Shaping a two-helix minibinder for a Crp/Fnr family regulator

A phenylalanine stood at one end of the binding site, an aromatic ring on a surface built largely from leucine, valine and isoleucine and bordered by charged side chains. The surface belonged to a bacterial transcriptional regulator of the Crp/Fnr family, and the binder was a 63-residue pair of helices modelled lying along it.

Target sequence: MAVNLDSLKSLPYFSGLSESVLLSVNQHVFEKKAERGEILVFEGEPAETLYFVVAGVVKVFKTSADGKEQIYRIIRPGDSFNDVPILADGVNLASAAAMSAVVLNGIKKKDLEAVSREYPQVALNIIKVLSLRVEELVSLVEDFSFRRVSGRVAKILLEHTGNGGGERPRLTQQEMAAMIGTAREMVGRSFRSLEEEGAIRIERNRIIIVNQEILKKIAGITG

Starting binder: MEELLRKMKQLARDLYDLTQAFANDMKTGKLTDEKREEHMRSAKRLARKLEDLIIEAEREMAQ

Modelled complex:
């Protein structure tokens, strides 16, 4: 089923395409809606669909044998997930689940392969997206290895900042702990430290950024 | 174009393997300083190869 062309134009995979090429690609794109908590892809299953987030928030995570989650990425509107397994002809490296109500666009692996073969600009765009995924992996390795828990918390908060008046997606302490690979109690201590420094304010069920520059300094981000 | 796509697919596989290895080391607690440095070197090497492939692709499309 065809989707909104303006939505496709905004995606890195389809940037720089003429309108006729976009219409051709759109024939392969479908919409999927999901509710909070719904699993979108399962770790270990064949990778068959590339997903783009149009609205809402998706987590990408692995689950240990004892049920603990390690979150590797949070996917927001305008970005995609499952890219690497699809392009590598592999299995899903992680599971993905909706953290809110989500709207996704999807394209099947074989259709993506066909359009990349037919339209060289799509192939170039795919290579550019792969470069972004490598940069994200580098950042993840650095975060795991070089940052204190508080710095990691601050970076996550900054990465999840909205532009429209300070509204933020809800991330629990447990979800952040899973993303960082630490105990929930350490995340709670980090929030208190950030609040004491004036970077955030803690409300009953959410975190509000009150001074982004202080938060950037704690995260080790310049500029 | 077929060679460009072949190179792209190989680099995607390399990234897939590297991502899986890093994630498994994190999950199992085997991410020593030495392993972390190894993963970092591999990721940076892969980034350079992808940048080179972008340049190659842009040159082919410009001709």
């Amino acid at each position: 089923m065809a989707v909104n062309l303006d939505s496709l134009k905004s995606l890195p995979y389809f940037s720089g395409l003429s309108e006729s090429v976009l219409l051709s690609v759109n024939q392969h794109v479908f919409e999927k809606k999901a509710e909070r908590g719904e699993i979108l892809v399962f770790e270990g299953e064949p990778a068959e669909t590339l997903y783009f987030v149009v609205a809402g928030v998706v987590k990408v995570f692995k689950t240990s044998a004892d049920g603990k989650e390690q979150i590797y990425r949070i996917i927001r509107p305008g970005d995609s997930f499952n890219d690497v397994p699809i392009l590598a002809d592999g299995v899903n490296l992680a599971s993905a689940a909706a953290m809110s109500a989500v709207v996704l666009n999807g394209i099947k692996k074989k259709d993506l392969e066909a359009v990349s073969r037919e339209y060289p600009q799509v192939a170039l765009n795919i290579i550019k997206v792969l470069s972004l995924r490598v940069e994200e992996l580098v950042s993840l390795v650095e975060d795991f290895s070089f940052r204190r828990v508080s710095g990691r918390v601050a970076k996550i908060l900054l990465e999840h900042t909205g532009n429209g008046g300070g509204e933020r997606p809800r991330l629990t302490q447990q979800e952040m702990a899973a993303m960082i690979g630490t105990a929930r109690e350490m995340v709670g201590r980090s929030f208190r430290s950030l609040e004491e420094e004036g970077a955030i304010r803690i409300e009953r069920n959410r975190i509000i950024i009150v001074n982004q520059e202080i938060l950037k300094k704690i995260a080790g981000i310049t500029g | 174009m077929e060679e460009l796509l072949r190179k792209m697919k190989q680099l995607a596989r390399d990234l897939y393997d590297l991502t899986q290895a890093f994630a498994n080391d994190m999950k199992t607690g085997k991410l020593t300083d030495e392993k972390r440095e190894e993963h970092m070197r591999s990721a940076k090497r892969l980034a350079r190869k992808l940048e080179d492939l972008i340049i190659e692709a842009e040159r082919e499309m410009a001709q």

Nothing here was measured: the structures were computed, and each change in binding reflects how a structure prediction model rated that variant's interface. Every step was built on and compared with the baseline, meaning the best design up to that point.

Step 1 was L18F+F22W, which enlarged two neighbours on the binder's first helix. Leu18 had rested on the target's Leu137, and Phe22 on its Leu140 and Val141. Predicted binding was weaker, and the model could not place the variant reliably. This patch may have lacked room for the extra bulk, though either replacement could have been responsible.

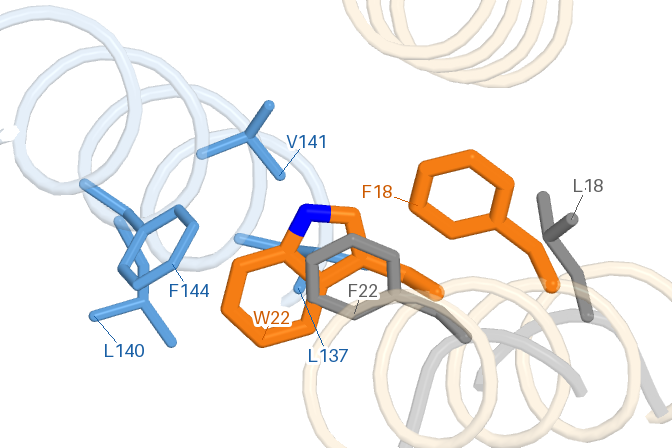
L18F+F22W near target Leu137, Leu140, Val141 and Phe144, with old side chains in gray, new ones in orange and target residues in blue. The close-ups each come from a single predicted structure, whose polar contacts are dashed; the discussion ignores those that don't recur across predictions.

Step 2, L46F, moved to the binder's second helix, where Leu46 touched the target's Val134. The variant underperformed in silico and yielded no dependable pose. A rigid, flat ring probably fitted this spot less well than a branched leucine, even though both are hydrophobic.

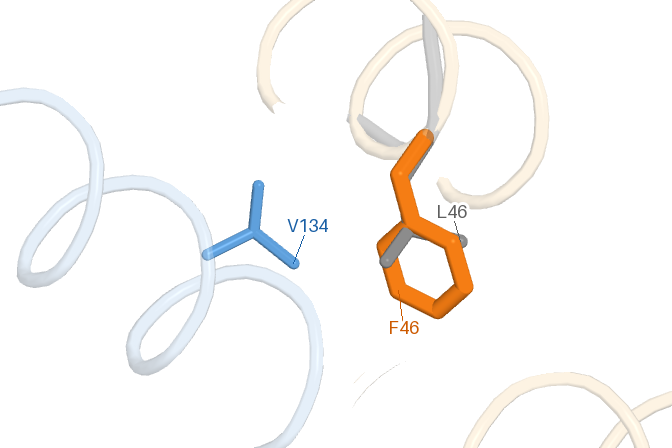
L46F beside target Val134, with the variant laid onto the baseline's pose.

In step 3, Y16F removed the hydroxyl from binder Tyr16. That residue lay against the target's Val84, Pro85, Ala88, Gly90, Val91 and Leu93 and hydrogen-bonded to the Val91 backbone. The replacement was predicted to be neutral, so tyrosine stayed. Phenylalanine gave up the hydrogen bond and the Val84 contact, and farther away binder Arg36 lost its bond to target Ser145. The remaining ring contacts held, suggesting that the ring mattered more than its hydroxyl.

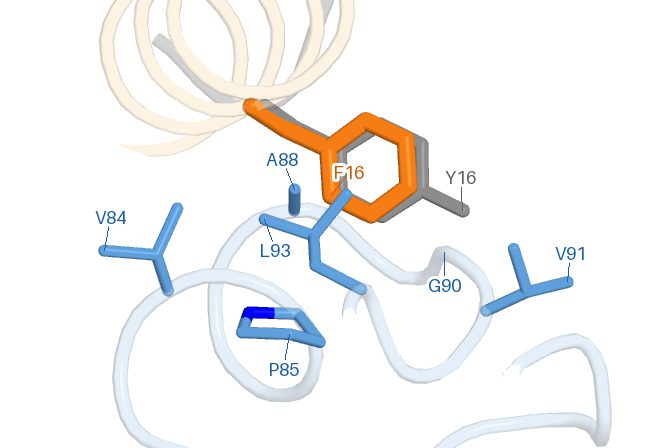
Y16F among target Val84, Pro85, Ala88, Gly90, Val91 and Leu93.

Step 4 tried R36W. Arg36, early in the binder's second helix, had leaned on the target's Ser145 and hydrogen-bonded to it. Predicted affinity decreased. With no trustworthy structure to inspect, one plausible reading is that a bulky indole suited this polar edge less well than a flexible, charged side chain.

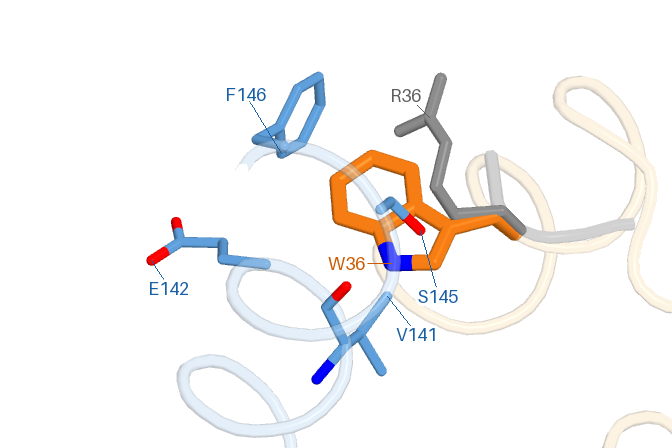
R36W laid onto the baseline's pose, near target Val141, Glu142, Ser145 and Phe146.

Step 5, E58G, removed a side chain late in the same helix that had touched the target's Leu124. This was predicted to be deleterious, and the binder's position became uncertain. Glycine offers nothing to pack with and tends to loosen helices, so either effect could have contributed.

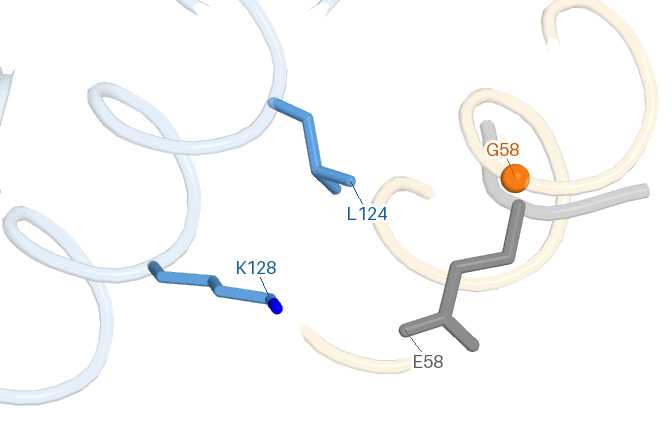
E58G opposite target Leu124 and Lys128.

Step 6 combined L15W+E58V. Binder Leu15 sat among the target's Val84, Arg133 and Val134, while Glu58 met target Leu124. The pair gave weaker predicted binding and no reliable complex. Tryptophan may have crowded the middle of the interface, and valine is a poorer helix former than glutamate, but their effects could not be separated.

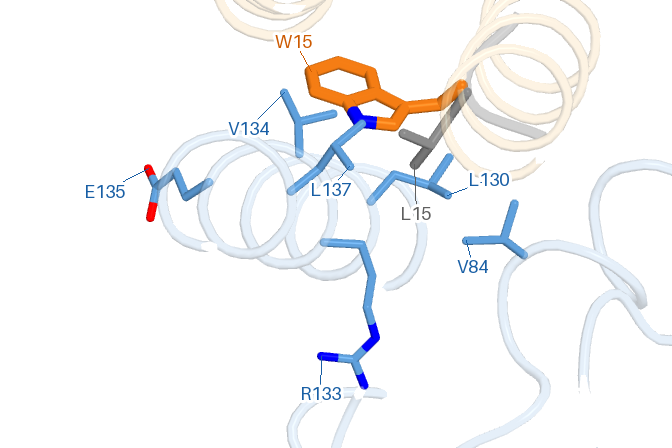
L15W laid onto the baseline's pose, with target residues including Val84, Leu130, Arg133 and Val134.

Step 7 was A12M+M61Y. The binder's small Ala12 was tucked against target Leu87, Ala88 and Leu130, and its Met61 lay on target Pro120, Gln121 and Leu124. This variant underperformed in silico, with a placement too uncertain to read contacts from. Methionine might have been too long for a space that held a methyl group, although the tyrosine could also have been at fault.

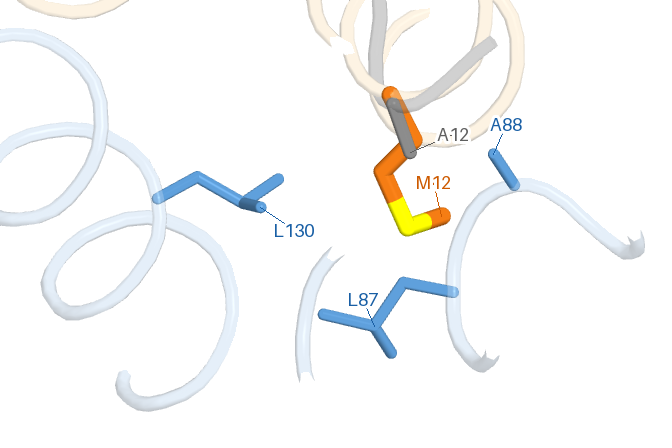
A12M facing target Leu87, Ala88 and Leu130.

Step 8 introduced two lysines, R13K+Y16K. Binder Arg13 had hydrogen-bonded to the backbone of target Ala88, next to the loop covered by binder Tyr16. Predicted affinity fell, and no convincing pose emerged. Lysine has neither tyrosine's broad face nor arginine's spread of hydrogen-bond donors, and either loss may have mattered. The starting design remained the baseline.

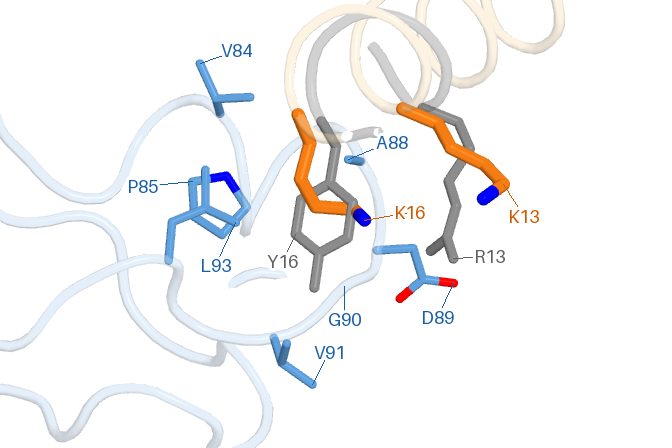
R13K+Y16K beside target Val84, Pro85, Ala88 and loop residues Asp89, Gly90, Val91 and Leu93.

Step 9, L5F, changed a leucine near the start of the binder that touched only the target's Arg117. Predicted binding was much stronger, and this variant became the baseline. Phe5 spread across target Glu113, Ser116 and Arg117. Nearby, binder Leu4 and Met8 reached target Ala123, and Lys9 gained a hydrogen bond to the backbone of target Leu87, although Tyr16 stopped packing against target Val91. Charged residues have carbon-rich stems on which a ring can lie, and covering these probably helped seat this end of the helix.

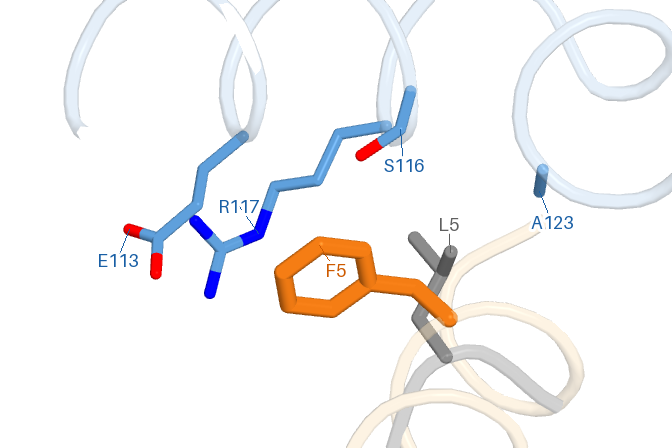
L5F with target Glu113, Ser116, Arg117 and Ala123.

In step 10, F5Y added a hydroxyl to the ring lying on target Glu113, Ser116 and Arg117. Predicted affinity decreased. Tyr5 kept Ser116 and Arg117 but lost Glu113, and binder Glu58 came away from target Leu124. The hydroxyl may have been hard to accommodate without shifting the ring.

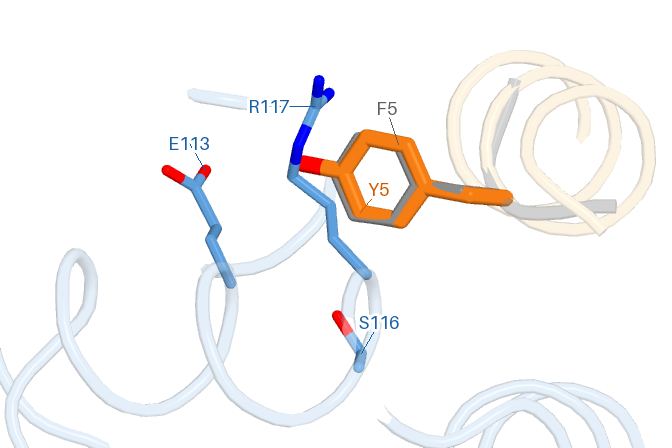
F5Y against target Glu113, Ser116 and Arg117.

Step 11 tested Y16F with Phe5 in place. Here binder Tyr16 touched target Val84, Pro85, Ala88, Gly90 and Leu93 and bonded to the Val91 backbone. Predicted binding was essentially unchanged, and the baseline kept tyrosine. Phe16 traded the hydrogen bond and Val84 for packing on Val91. Binder Ala23 picked up target Lys62, while Leu4 and Phe5 lost target Ala123 and Ser116, respectively. In both backgrounds, the hydroxyl appeared dispensable.

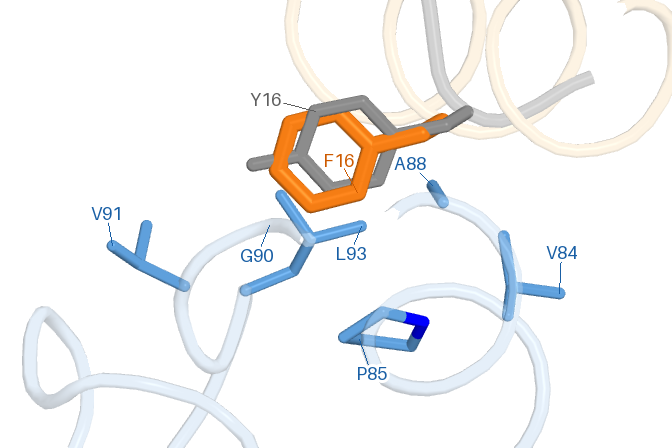
Y16F in the Phe5 binder, with target Val84, Pro85, Ala88, Gly90, Val91 and Leu93.

Step 12 paired Q10A+M26K. Binder Gln10 had no consistent partner on the target, and Met26 rested on the target's Phe144, the ring at the end of the site. The pair outperformed the baseline in silico, and both replacements were carried forward. Ala10 also lacked a steady contact, Lys26 still touched Phe144, and binder Arg36 gained a contact with target Arg148. These small shifts did not clearly explain the result. Alanine may have steadied the helix, or lysine may have suited a partly exposed edge.

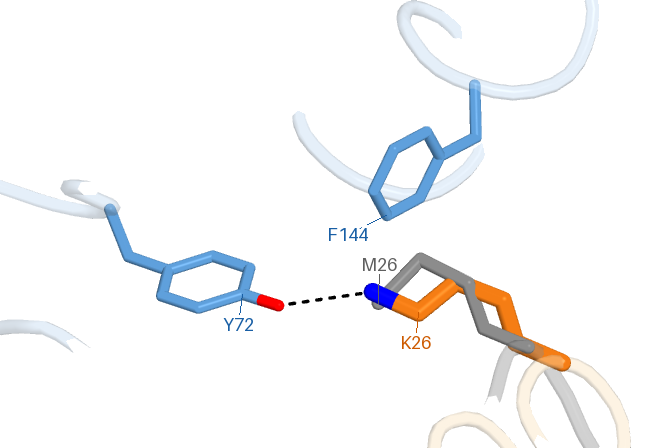
M26K near target Tyr72 and Phe144.

Step 13 was L15P, at the binder leucine held among target Val84, Arg133 and Val134. Predicted affinity dropped sharply. Pro15 retained only Val134. Despite a few new contacts elsewhere, binder Leu4 and Met8 lost target Ala123, and Lys9 lost its bond to target Leu87 and approached the similarly charged Arg117. Proline cannot donate a backbone hydrogen bond, so it likely distorted the first helix as well as shrinking a central contact.

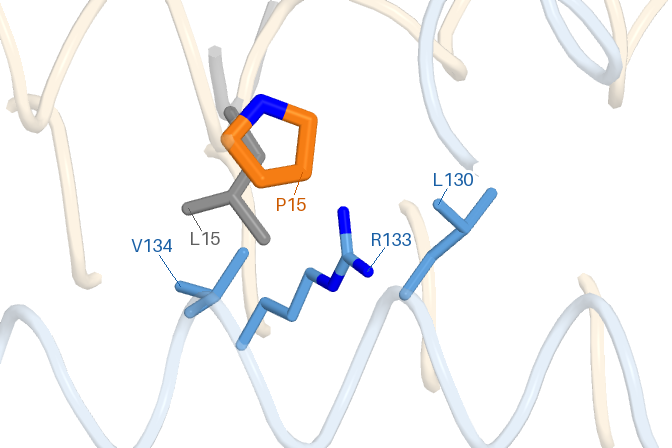
L15P near target Leu130, Arg133 and Val134, with the old binder laid onto the new pose.

Step 14, F5Y+K26W, altered both ends of the first helix, where Phe5 covered target Glu113, Ser116 and Arg117 and Lys26 met target Phe144. The combination was predicted to be deleterious. Trp26 reached widely, to target Gln70, Tyr72, Leu140 and Phe144, while Tyr5 again lost Glu113. Since F5Y had underperformed alone, it could account for the decline, and tryptophan's added contacts were not enough to compensate.

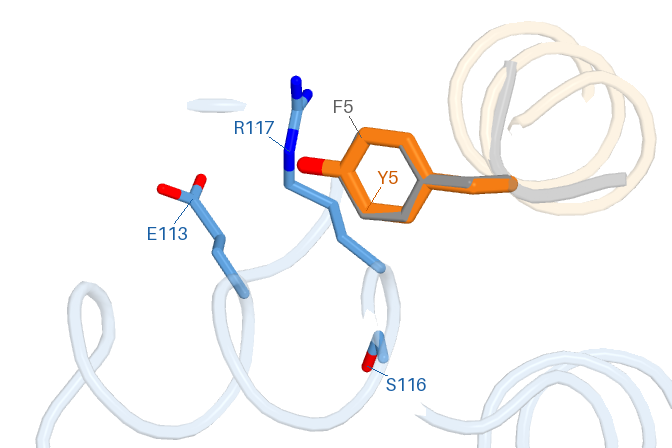
The F5Y replacement of this pair, beside target Glu113, Ser116 and Arg117.

Step 15 was M1Y+A12W. Binder Met1 touched target Pro120, and Ala12 sat against target Leu87 and Leu130. Predicted binding was far weaker. Yet Tyr1 contacted target Arg117 and Pro120 and bonded to the Ser116 backbone, while Trp12 met target Val84, Leu87, Ile126, Val129, Leu130 and Arg133. Between them, binder Leu4 and Met8 lost target Ala123, and Phe5 lost Ser116. A large residue at position 12 may have propped the helix away from the surface. That would also fit step 7, though neither step changed this position alone.

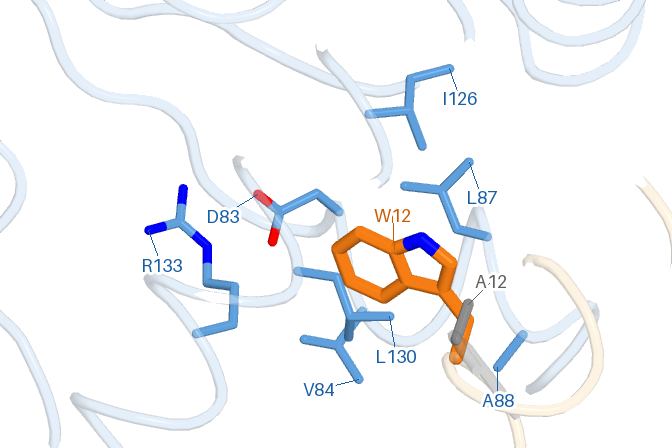
A12W among target residues including Val84, Leu87, Ile126, Leu130 and Arg133.

Step 16 made F22R+A43M. Binder Phe22 lay on target Leu140 and Val141, while Ala43 only grazed target Val134, Leu137 and Val138. The variant underperformed by a wide margin in silico and could not be positioned with confidence. Putting a charge on a hydrophobic patch was a likely cost, and methionine may have added crowding.

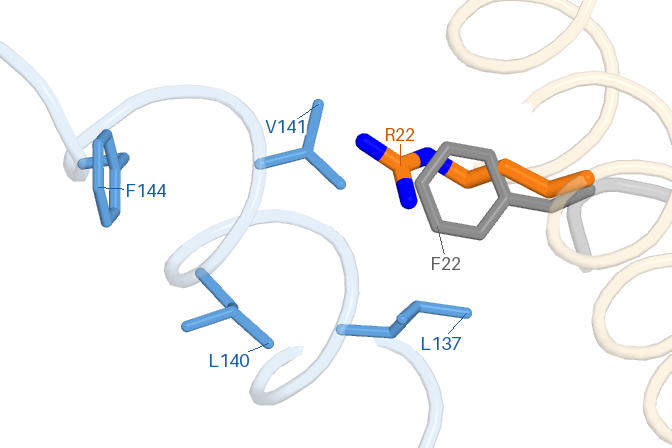
F22R near target Leu137, Leu140, Val141 and Phe144.

Step 17 was F5L+R36T. Binder Phe5 spanned target Glu113, Ser116 and Arg117, while Arg36 bonded to target Ser145 and lay against Arg148 despite their shared positive charge. Predicted affinity decreased. Leu5 lost Glu113, and Thr36 merely brushed target Val141, Phe144 and Ser145. The backbone of binder Leu31 gained a bond to target Arg148, and binder Asp33 paired with target Arg152. However, the Ala123 contacts and Leu87 hydrogen bond that had arrived with Phe5 disappeared, so giving up the ring probably explained at least part of the decline.

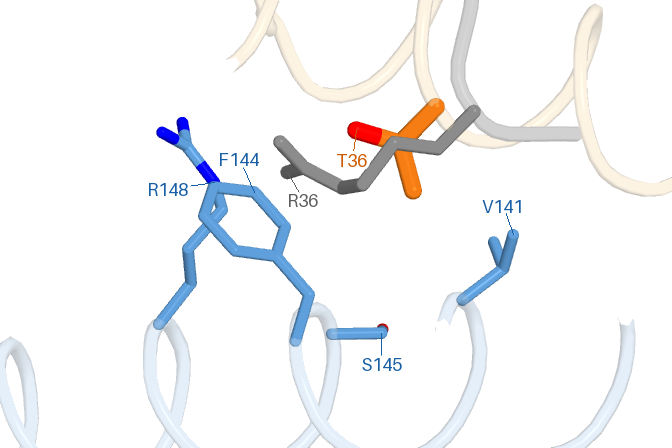
R36T beside target Val141, Phe144, Ser145 and Arg148.

Step 18, E51K, reversed the charge of a second-helix residue that made no lasting contact with the target. The replacement was predicted to be beneficial and joined the baseline. Lys51 had no steady partner either, although distant binder Asp33 gained a salt bridge to target Arg152. The contacts offered no direct explanation, and a shift in the binder's charge balance or helix stability is only a possibility.

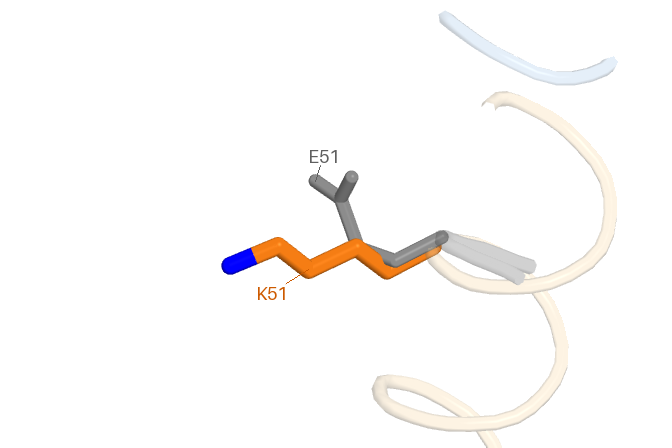
E51K on the binder's second helix, with no target residue near enough to draw.

The best design overall carried L5F+Q10A+M26K+E51K. Its predicted binding was much stronger than that of the starting binder, and its interface was modelled with confidence.

Final binder: MEELFRKMKALARDLYDLTQAFANDKKTGKLTDEKREEHMRSAKRLARKLKDLIIEAEREMAQ

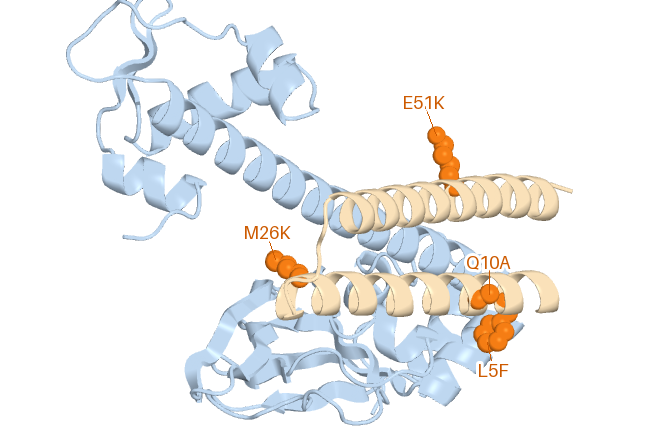
The whole final complex, with the target in pale blue, the binder in pale orange and side chains that differ from the start as orange spheres.

For this target, the predictions favored two intact helices with a closely fitted hydrophobic face. The clearest preference was phenylalanine at binder position 5, over target Glu113, Ser116 and Arg117, where it surpassed both leucine and tyrosine. Position 16 accepted tyrosine or phenylalanine against the target loop around Gly90. Single replacements also supported leucine at 46, arginine at 36 beside target Ser145, and glutamate at 58, which finished in a salt bridge with target Lys128. Paired replacements pointed less firmly to alanine at 12, leucines at 15 and 18, and phenylalanine at 22 over target Leu140 and Val141.

Around that face, the favored design matched charges, with binder Glu2 opposite target Arg117, Lys9 opposite target Asp89 and Glu113, and Asp33 opposite target Arg148 and Arg152. Further predicted gains came at or beyond the rim, from Lys51 and from Ala10 together with Lys26. The predictions disfavored variants with proline or glycine at helical contact positions, positive charges in place of the rings at 16 and 22, or extra bulk in the middle of the interface, even when a larger side chain touched more of the target.